# Side-chain replacements in a nanobody designed against a Streptomyces acyl carrier protein

Target, acyl carrier protein from Streptomyces: MPTDTEPAMPTDSGVPTDAEPVDSRSMAVDCGSMAVDVARIVADLLDVDQAGLTPATLLADIEGWDSVNQLRLLLHLERDLSAPLDYDRFLSAASLADLVLLARHTAAGTA

Starting nanobody, numbered sequentially along the chain: EVQLVESGGGVVQPGGSLRLSCVASRILSIFGSMAWYRQTPGNQRDWLATINFDGDALYADSVKGRFTVSRDNAKNTVYLQMNSLRPEDTALYYCRDLFNAYWGQGTLVTVSS

All structures here are computed rather than measured, and the effect of each replacement is inferred from how a predictive model scores the interface.

Round 1. Leu58 to Asp replaces a binder residue in CDR2 that rests against Pro55, Ala97, Val100 and Leu101 of the target. By the score, the variant is far inferior to the starting design, which remains the reference, meaning the best design so far. No reliable binding arrangement is predicted. The four target residues form a nonpolar patch, where a carboxylate would probably lose its water without finding a partner.

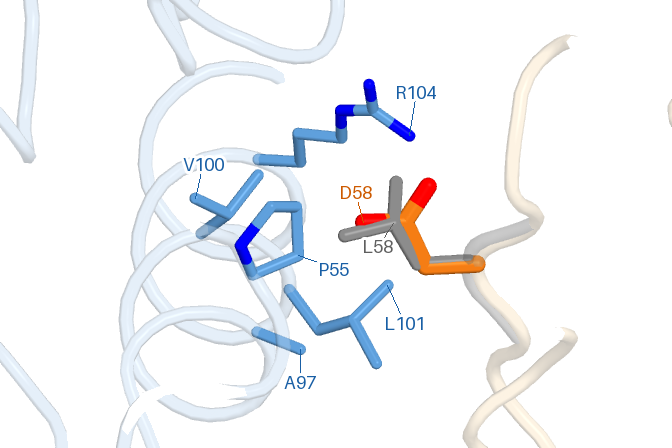
Leu58 to Asp, overlaid on the earlier pose near target Pro55, Ala97, Val100 and Leu101, with the old side chain gray, the new one orange and target residues blue. These views use one predicted model apiece and draw its polar contacts as dashes; the description keeps to bonds found in a majority of the models.

Round 2. In CDR3, binder Leu98 grazes the target's Leu58, Ala94 and Ser95, and the replacement is Leu98 to Arg. This is expected to hurt greatly, and it is dropped. The model cannot place the variant with confidence. Although the leucine makes little contact, its surroundings may be unable to accommodate a large, charged guanidinium group.

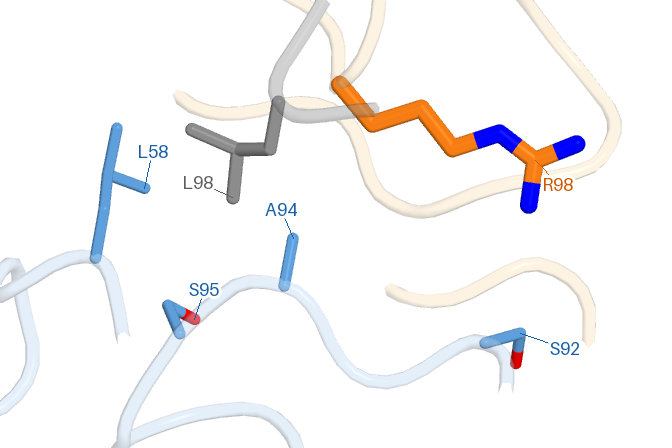
Leu98 to Arg, superimposed on the earlier pose beside target Leu58, Ser92, Ala94 and Ser95.

Round 3. Leu58 to Tyr puts an aromatic ring in place of the binder leucine that covers target Pro55, Ala97, Val100 and Leu101. The score puts this variant far below the reference, and its position on the target is uncertain. Tyrosine is largely nonpolar, so shape probably matters here too: a long, rigid ring may not fit where a compact leucine does.

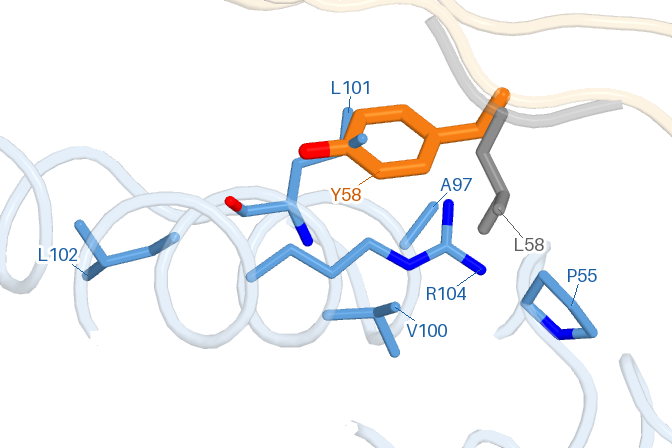
Leu58 to Tyr, laid over the earlier pose with target Pro55, Ala97, Val100, Leu101 and Leu102.

Round 4. Binder Asn52, in CDR2, lies against target Leu101, and this round tests Asn52 to Ile. The result is much inferior by the score and is not kept. No dependable pose emerges. A nonpolar side chain might seem a good partner for leucine, so the known contact does not explain the loss; isoleucine's branching close to the backbone may disturb the loop.

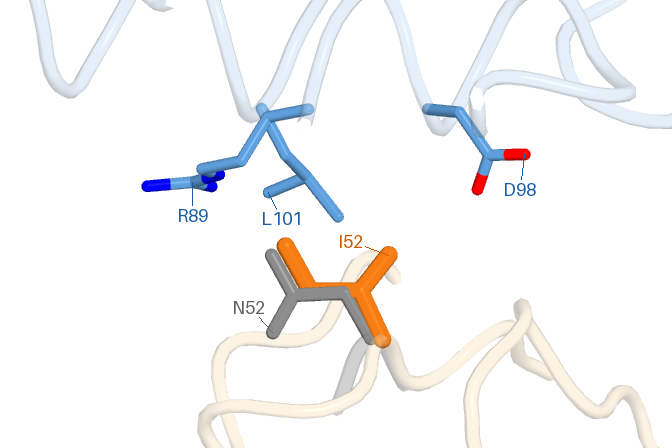
Asn52 to Ile, with target Arg89, Asp98 and Leu101.

Round 5. Leu58 to Asn gives the binder a neutral amide of similar size at its contact with target Pro55, Ala97, Val100 and Leu101. The replacement is expected to hurt severely, and the reference stands. The variant has no well-defined docking position. Since asparagine and aspartate both fare poorly, the patch appears to disfavor polar groups whether or not they are charged.

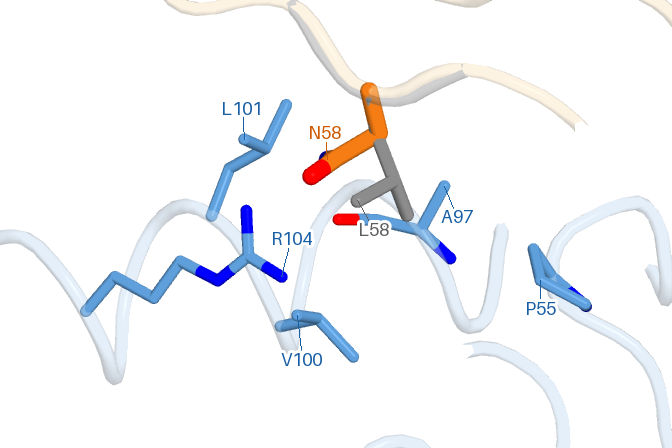
Leu58 to Asn, overlaid on the earlier pose next to target Pro55, Ala97, Val100 and Leu101.

Round 6. Ile30 to Lys alters a CDR1 residue of the binder that has no consistent contact with the target. The variant is superior by the score and becomes the reference. Lysine makes no consistent contact either, so direct interactions do not account for the gain. It may suit an exposed position better than isoleucine, or its positive charge may complement this acidic target from a distance.

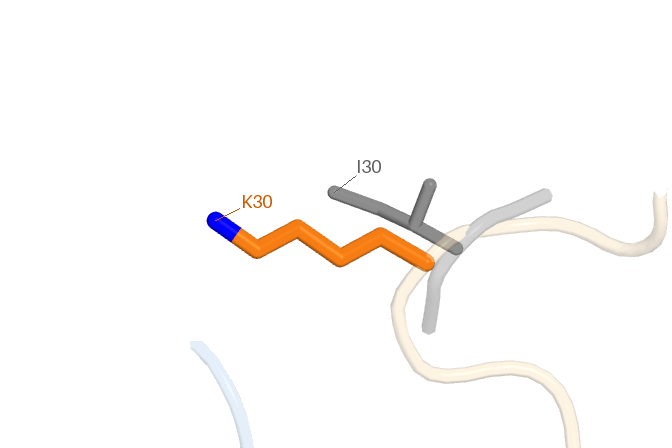
Ile30 to Lys, with no target residue near enough to be drawn.

Round 7. Binder Thr50, in CDR2, sits against target Ala97, and Thr50 to Ala removes its hydroxyl and methyl groups. A large penalty is predicted relative to the Lys30 reference, so threonine stays. Alanine only brushes Ala97, and the binder shifts. A backbone hydrogen bond appears between binder Ser33 and target Asp98, and binder Leu98 settles against target Ser95, but these do not compensate. Threonine probably fills space that helps seat the binder.

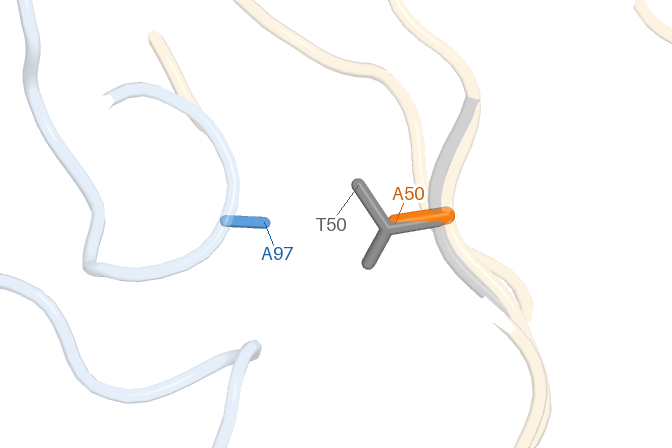
Thr50 to Ala beside target Ala97, with the earlier binder superimposed on the new pose.

Round 8. Asp56 to Asn neutralizes a CDR2 residue of the binder that lightly touches target Leu101 and His105. The variant is inferior by the score and is set aside. Asparagine keeps the faint contact with Leu101 but not the one with His105. Because the two side chains are nearly the same shape, the negative charge probably matters, perhaps through attraction to the neighboring target Arg104.

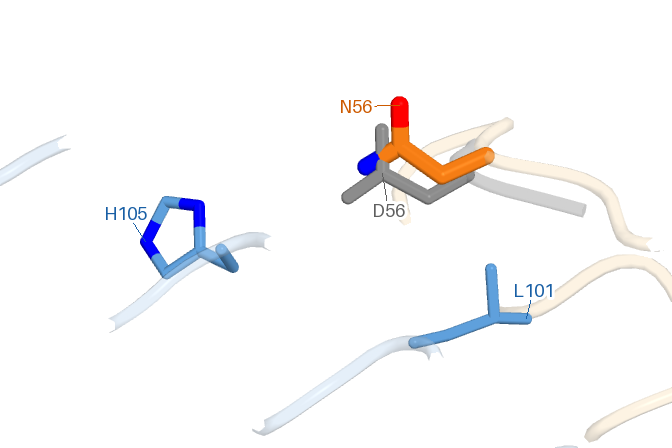
Asp56 to Asn, with target Leu101 and His105.

Round 9. Binder Asp54, also in CDR2, forms a salt bridge with target Arg89, and the replacement is Asp54 to Thr. It is expected to hurt substantially and is not retained. The model finds no convincing placement for the variant. Threonine cannot form the ion pair, and its short, branched side chain may also be poorly shaped to hydrogen-bond with the arginine.

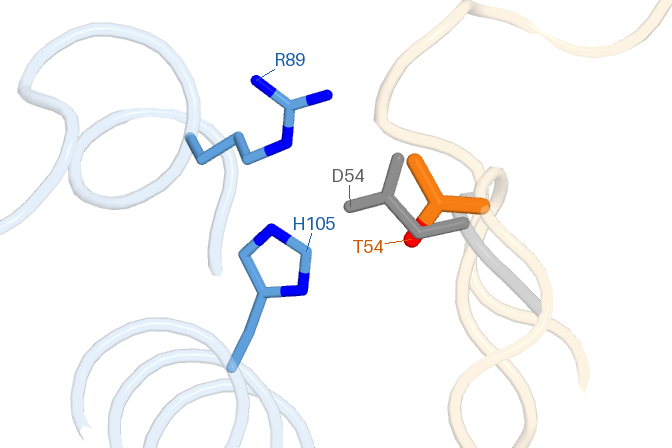
Asp54 to Thr, laid over the earlier pose near target Arg89 and His105.

Round 10. Asp54 to Asn changes the same binder residue, the salt-bridge partner of target Arg89, from an acid to an amide. By the score it is inferior to the reference, though less so than the threonine variant, and aspartate stays. Asn54 makes a hydrogen bond to Arg89. The ordering suggests that aspartate's shape and hydrogen bonding supply part of its value and its charge supplies more on top.

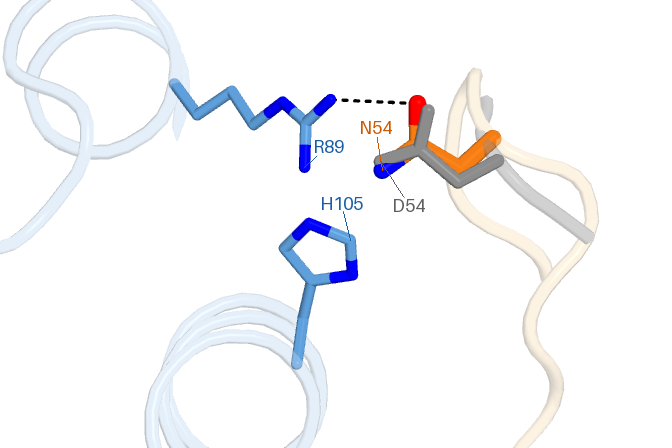
Asp54 to Asn, with target Arg89 and His105.

Round 11. Arg96 to Tyr replaces a binder residue at the base of CDR3 that just reaches the target's Leu58. The score is essentially unchanged, and the reference keeps arginine. The pose moves, but tyrosine makes the same marginal contact with Leu58. This position appears to accept either large side chain, with no clear need for a positive charge.

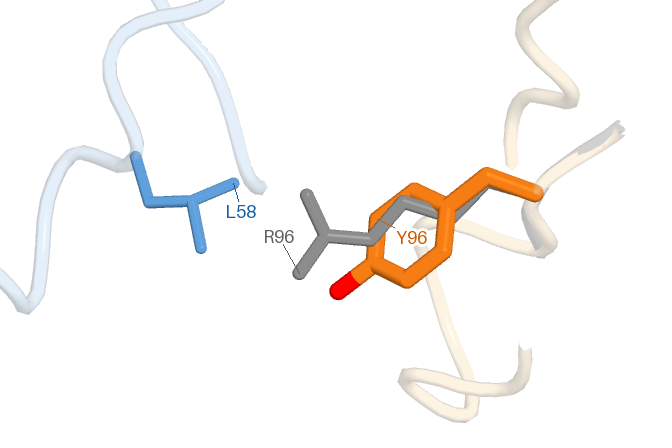
Arg96 to Tyr, beside the target's Leu58.

Round 12. Thr50 to Gly removes the whole binder side chain that rests on target Ala97. The variant proves far inferior by the score and is discarded. Glycine has no persistent contact with the target, and the binder moves. Together with the alanine result, this suggests that shrinking position 50 removes support for the pose.

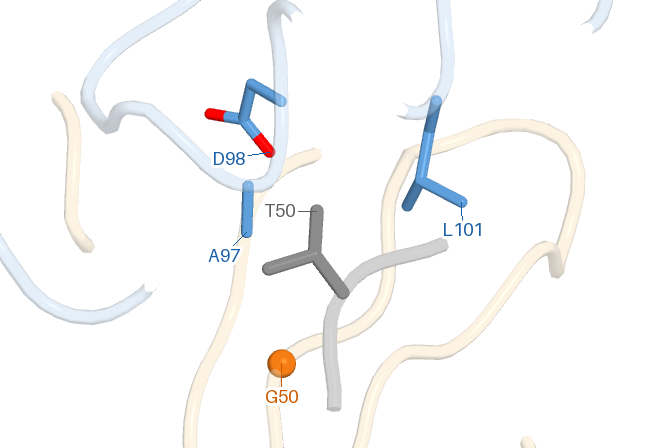
Thr50 to Gly, with target Ala97, Asp98 and Leu101.

Round 13. In the reference, binder Phe31 of CDR1 lies against target Asp88 and Arg89, and the replacement is Phe31 to Gly. This is expected to hurt, so phenylalanine is retained. Glycine makes only a glancing contact with target Ser92. The lost ring surface is the likely cost, although added flexibility in the loop may contribute.

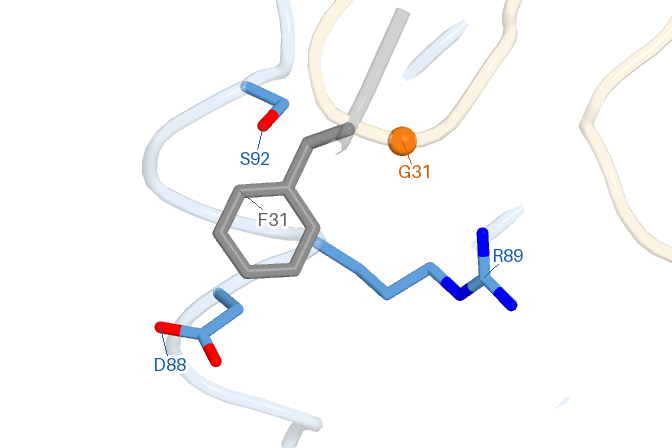
Phe31 to Gly, with target Asp88, Arg89 and Ser92.

Round 14. Tyr59 to Arg changes a CDR2 residue of the binder that makes no regular contact with the target. The score rates the variant inferior, and the reference is unchanged. Arginine also lacks a regular contact, yet the pose shifts. The contacts leave this unexplained; the tyrosine may support the strand that carries the adjacent binder Leu58.

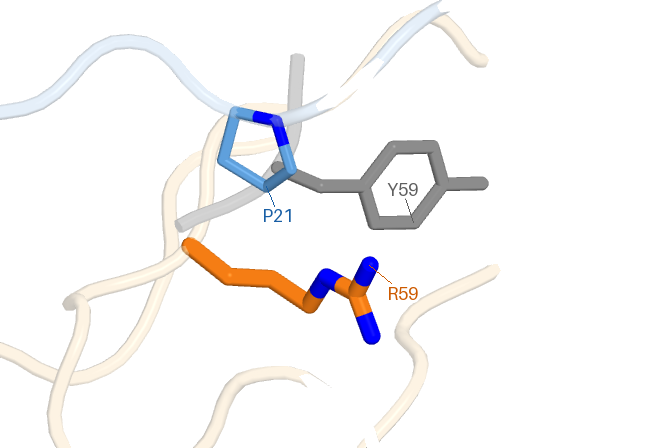
Tyr59 to Arg, with target Pro21.

Round 15. Binder Leu98 now skims target Ala94, Ser95 and Asp98, and this round tests Leu98 to Met. The replacement is expected to help, and it joins Lys30 in a new reference. Methionine lightly touches the same three residues and the target's Leu58, while the pose shifts and binder Asn52 loses its packing against target Leu101. These contacts give no clear reason for the gain. A flexible, uncharged chain may adapt to this surface better than branched leucine or charged arginine.

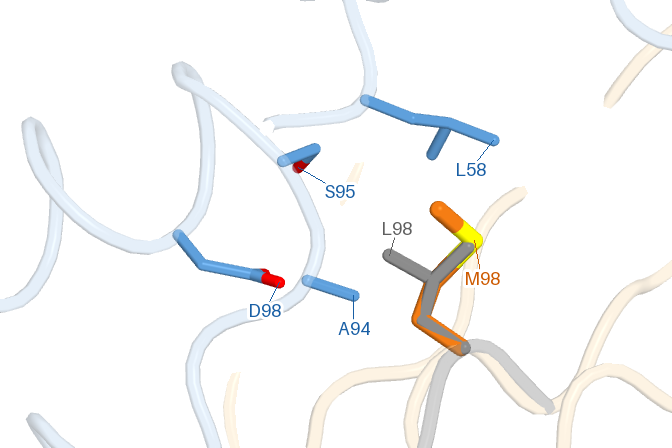
Leu98 to Met near target Leu58, Ala94, Ser95 and Asp98, with the earlier binder superimposed on the new pose.

Round 16. Ser33 to Tyr enlarges a CDR1 residue of the binder that hydrogen-bonds to target Asp98. The variant is superior by the score and becomes the reference, carrying Lys30 and Met98 forward. Tyrosine hydrogen-bonds to the backbone of target Arg89 and lies against Ser92, Ala93 and Asp98. Elsewhere, binder Trp47, Asn52 and Phe53 gain packing with target Ala97, Leu101 and Arg89, respectively, while binder Phe31 loses it with Asp88 and Thr50 with Ala97. The ring probably fills space that serine leaves open while still providing a hydroxyl for bonding.

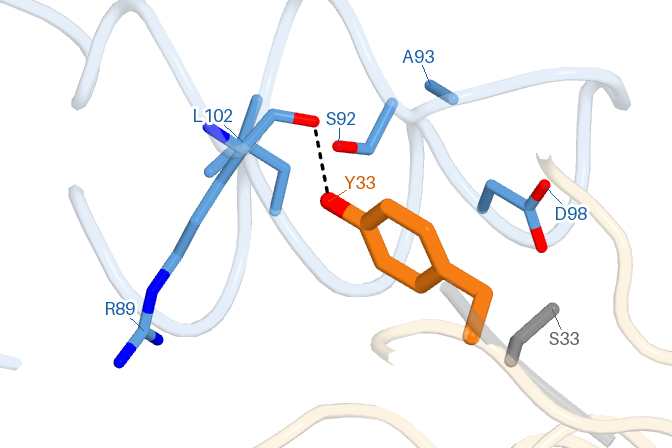
Ser33 to Tyr, with target Arg89, Ser92, Ala93, Asp98 and Leu102.

Round 17. Binder Lys30 now makes faint contact with target Asp88 and Ser92, and the replacement is Lys30 to Arg. The score shows no appreciable difference, so lysine stays. Arginine brushes the same residues as well as target Arg89. This peripheral site seems to accept either long, positively charged side chain.

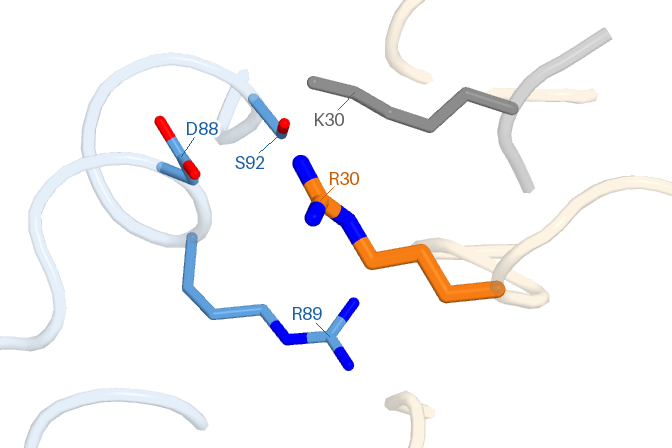
Lys30 to Arg near target Asp88, Arg89 and Ser92, with the earlier binder laid over the new pose.

Round 18. Leu58 to Gly deletes the binder side chain that spans target Pro55, Ala97, Val100 and Leu101. The variant is far inferior by the score, and leucine is kept. The model gives no trustworthy pose. Glycine presumably leaves the nonpolar patch uncovered, a loss that the accepted replacements elsewhere cannot offset.

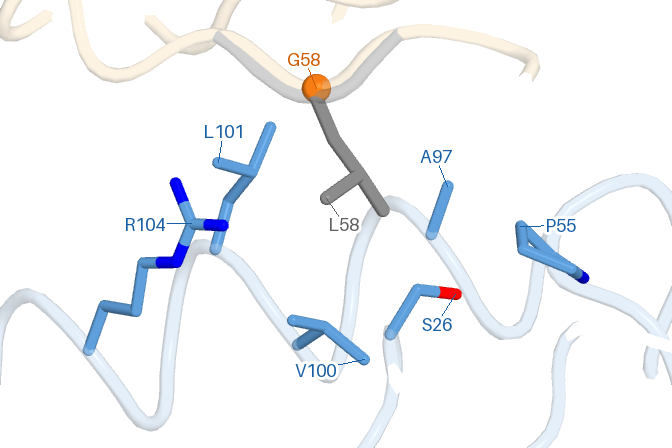
Leu58 to Gly, overlaid on the earlier pose with target Pro55, Ala97, Val100 and Leu101.

The best design overall is the reference from round 16, which combines Ile30 to Lys, Ser33 to Tyr and Leu98 to Met. It is far superior to the starting design by the score, and its interface is predicted with confidence.

Final nanobody: EVQLVESGGGVVQPGGSLRLSCVASRILSKFGYMAWYRQTPGNQRDWLATINFDGDALYADSVKGRFTVSRDNAKNTVYLQMNSLRPEDTALYYCRDMFNAYWGQGTLVTVSS

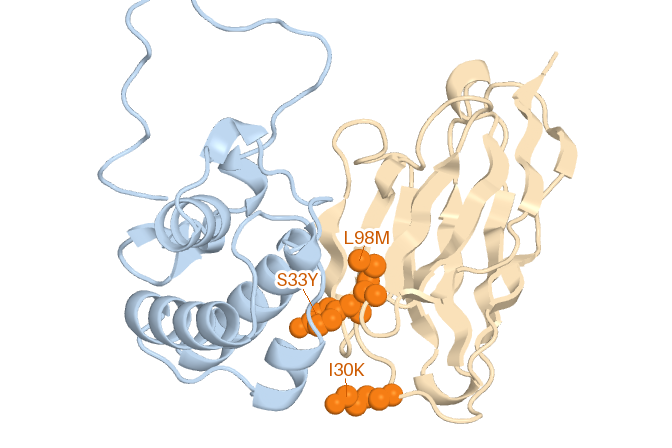
The whole final complex, with the target pale blue, the binder pale orange and the side chains that differ from the start as orange spheres.

On this target, the predictions favor a binder that covers the nonpolar patch of Pro55, Ala97, Val100 and Leu101 with a medium-sized aliphatic side chain. Binder Leu58 does this, and the charged, polar, aromatic and glycine alternatives all fare far worse. Around it, framework Trp47 lies against target Pro55, Ala56 and Ala97, while Thr50 and Asn52 meet target Leu101. Shrinking Thr50 or putting isoleucine at position 52 is strongly disfavored.

Along the target's basic edge, the predictions favor aspartate at binder positions 54 and 56. In the final model, Asp56 forms a salt bridge with target Arg104, which also shares a backbone hydrogen bond with binder Ala57. Asp54 hydrogen-bonds to target His105 instead of pairing with Arg89 as it does earlier, so its exact partner is less certain than the preference for an acid.

Across target residues 89 to 98, large uncharged side chains are favored. Binder Tyr33 combines ring packing with a hydrogen bond to the Arg89 backbone, and Met98 rests on target Ala94 and Asp98. Binder Phe53 covers target Arg89 and Phe99 covers Leu91 and Ser92, although neither is varied here. At the periphery, lysine or arginine suits binder position 30, and position 96 tolerates arginine or tyrosine. The predictions advise against arginine at binder positions 59 and 98, removal of the Phe31 ring, and neutralizing either CDR2 aspartate.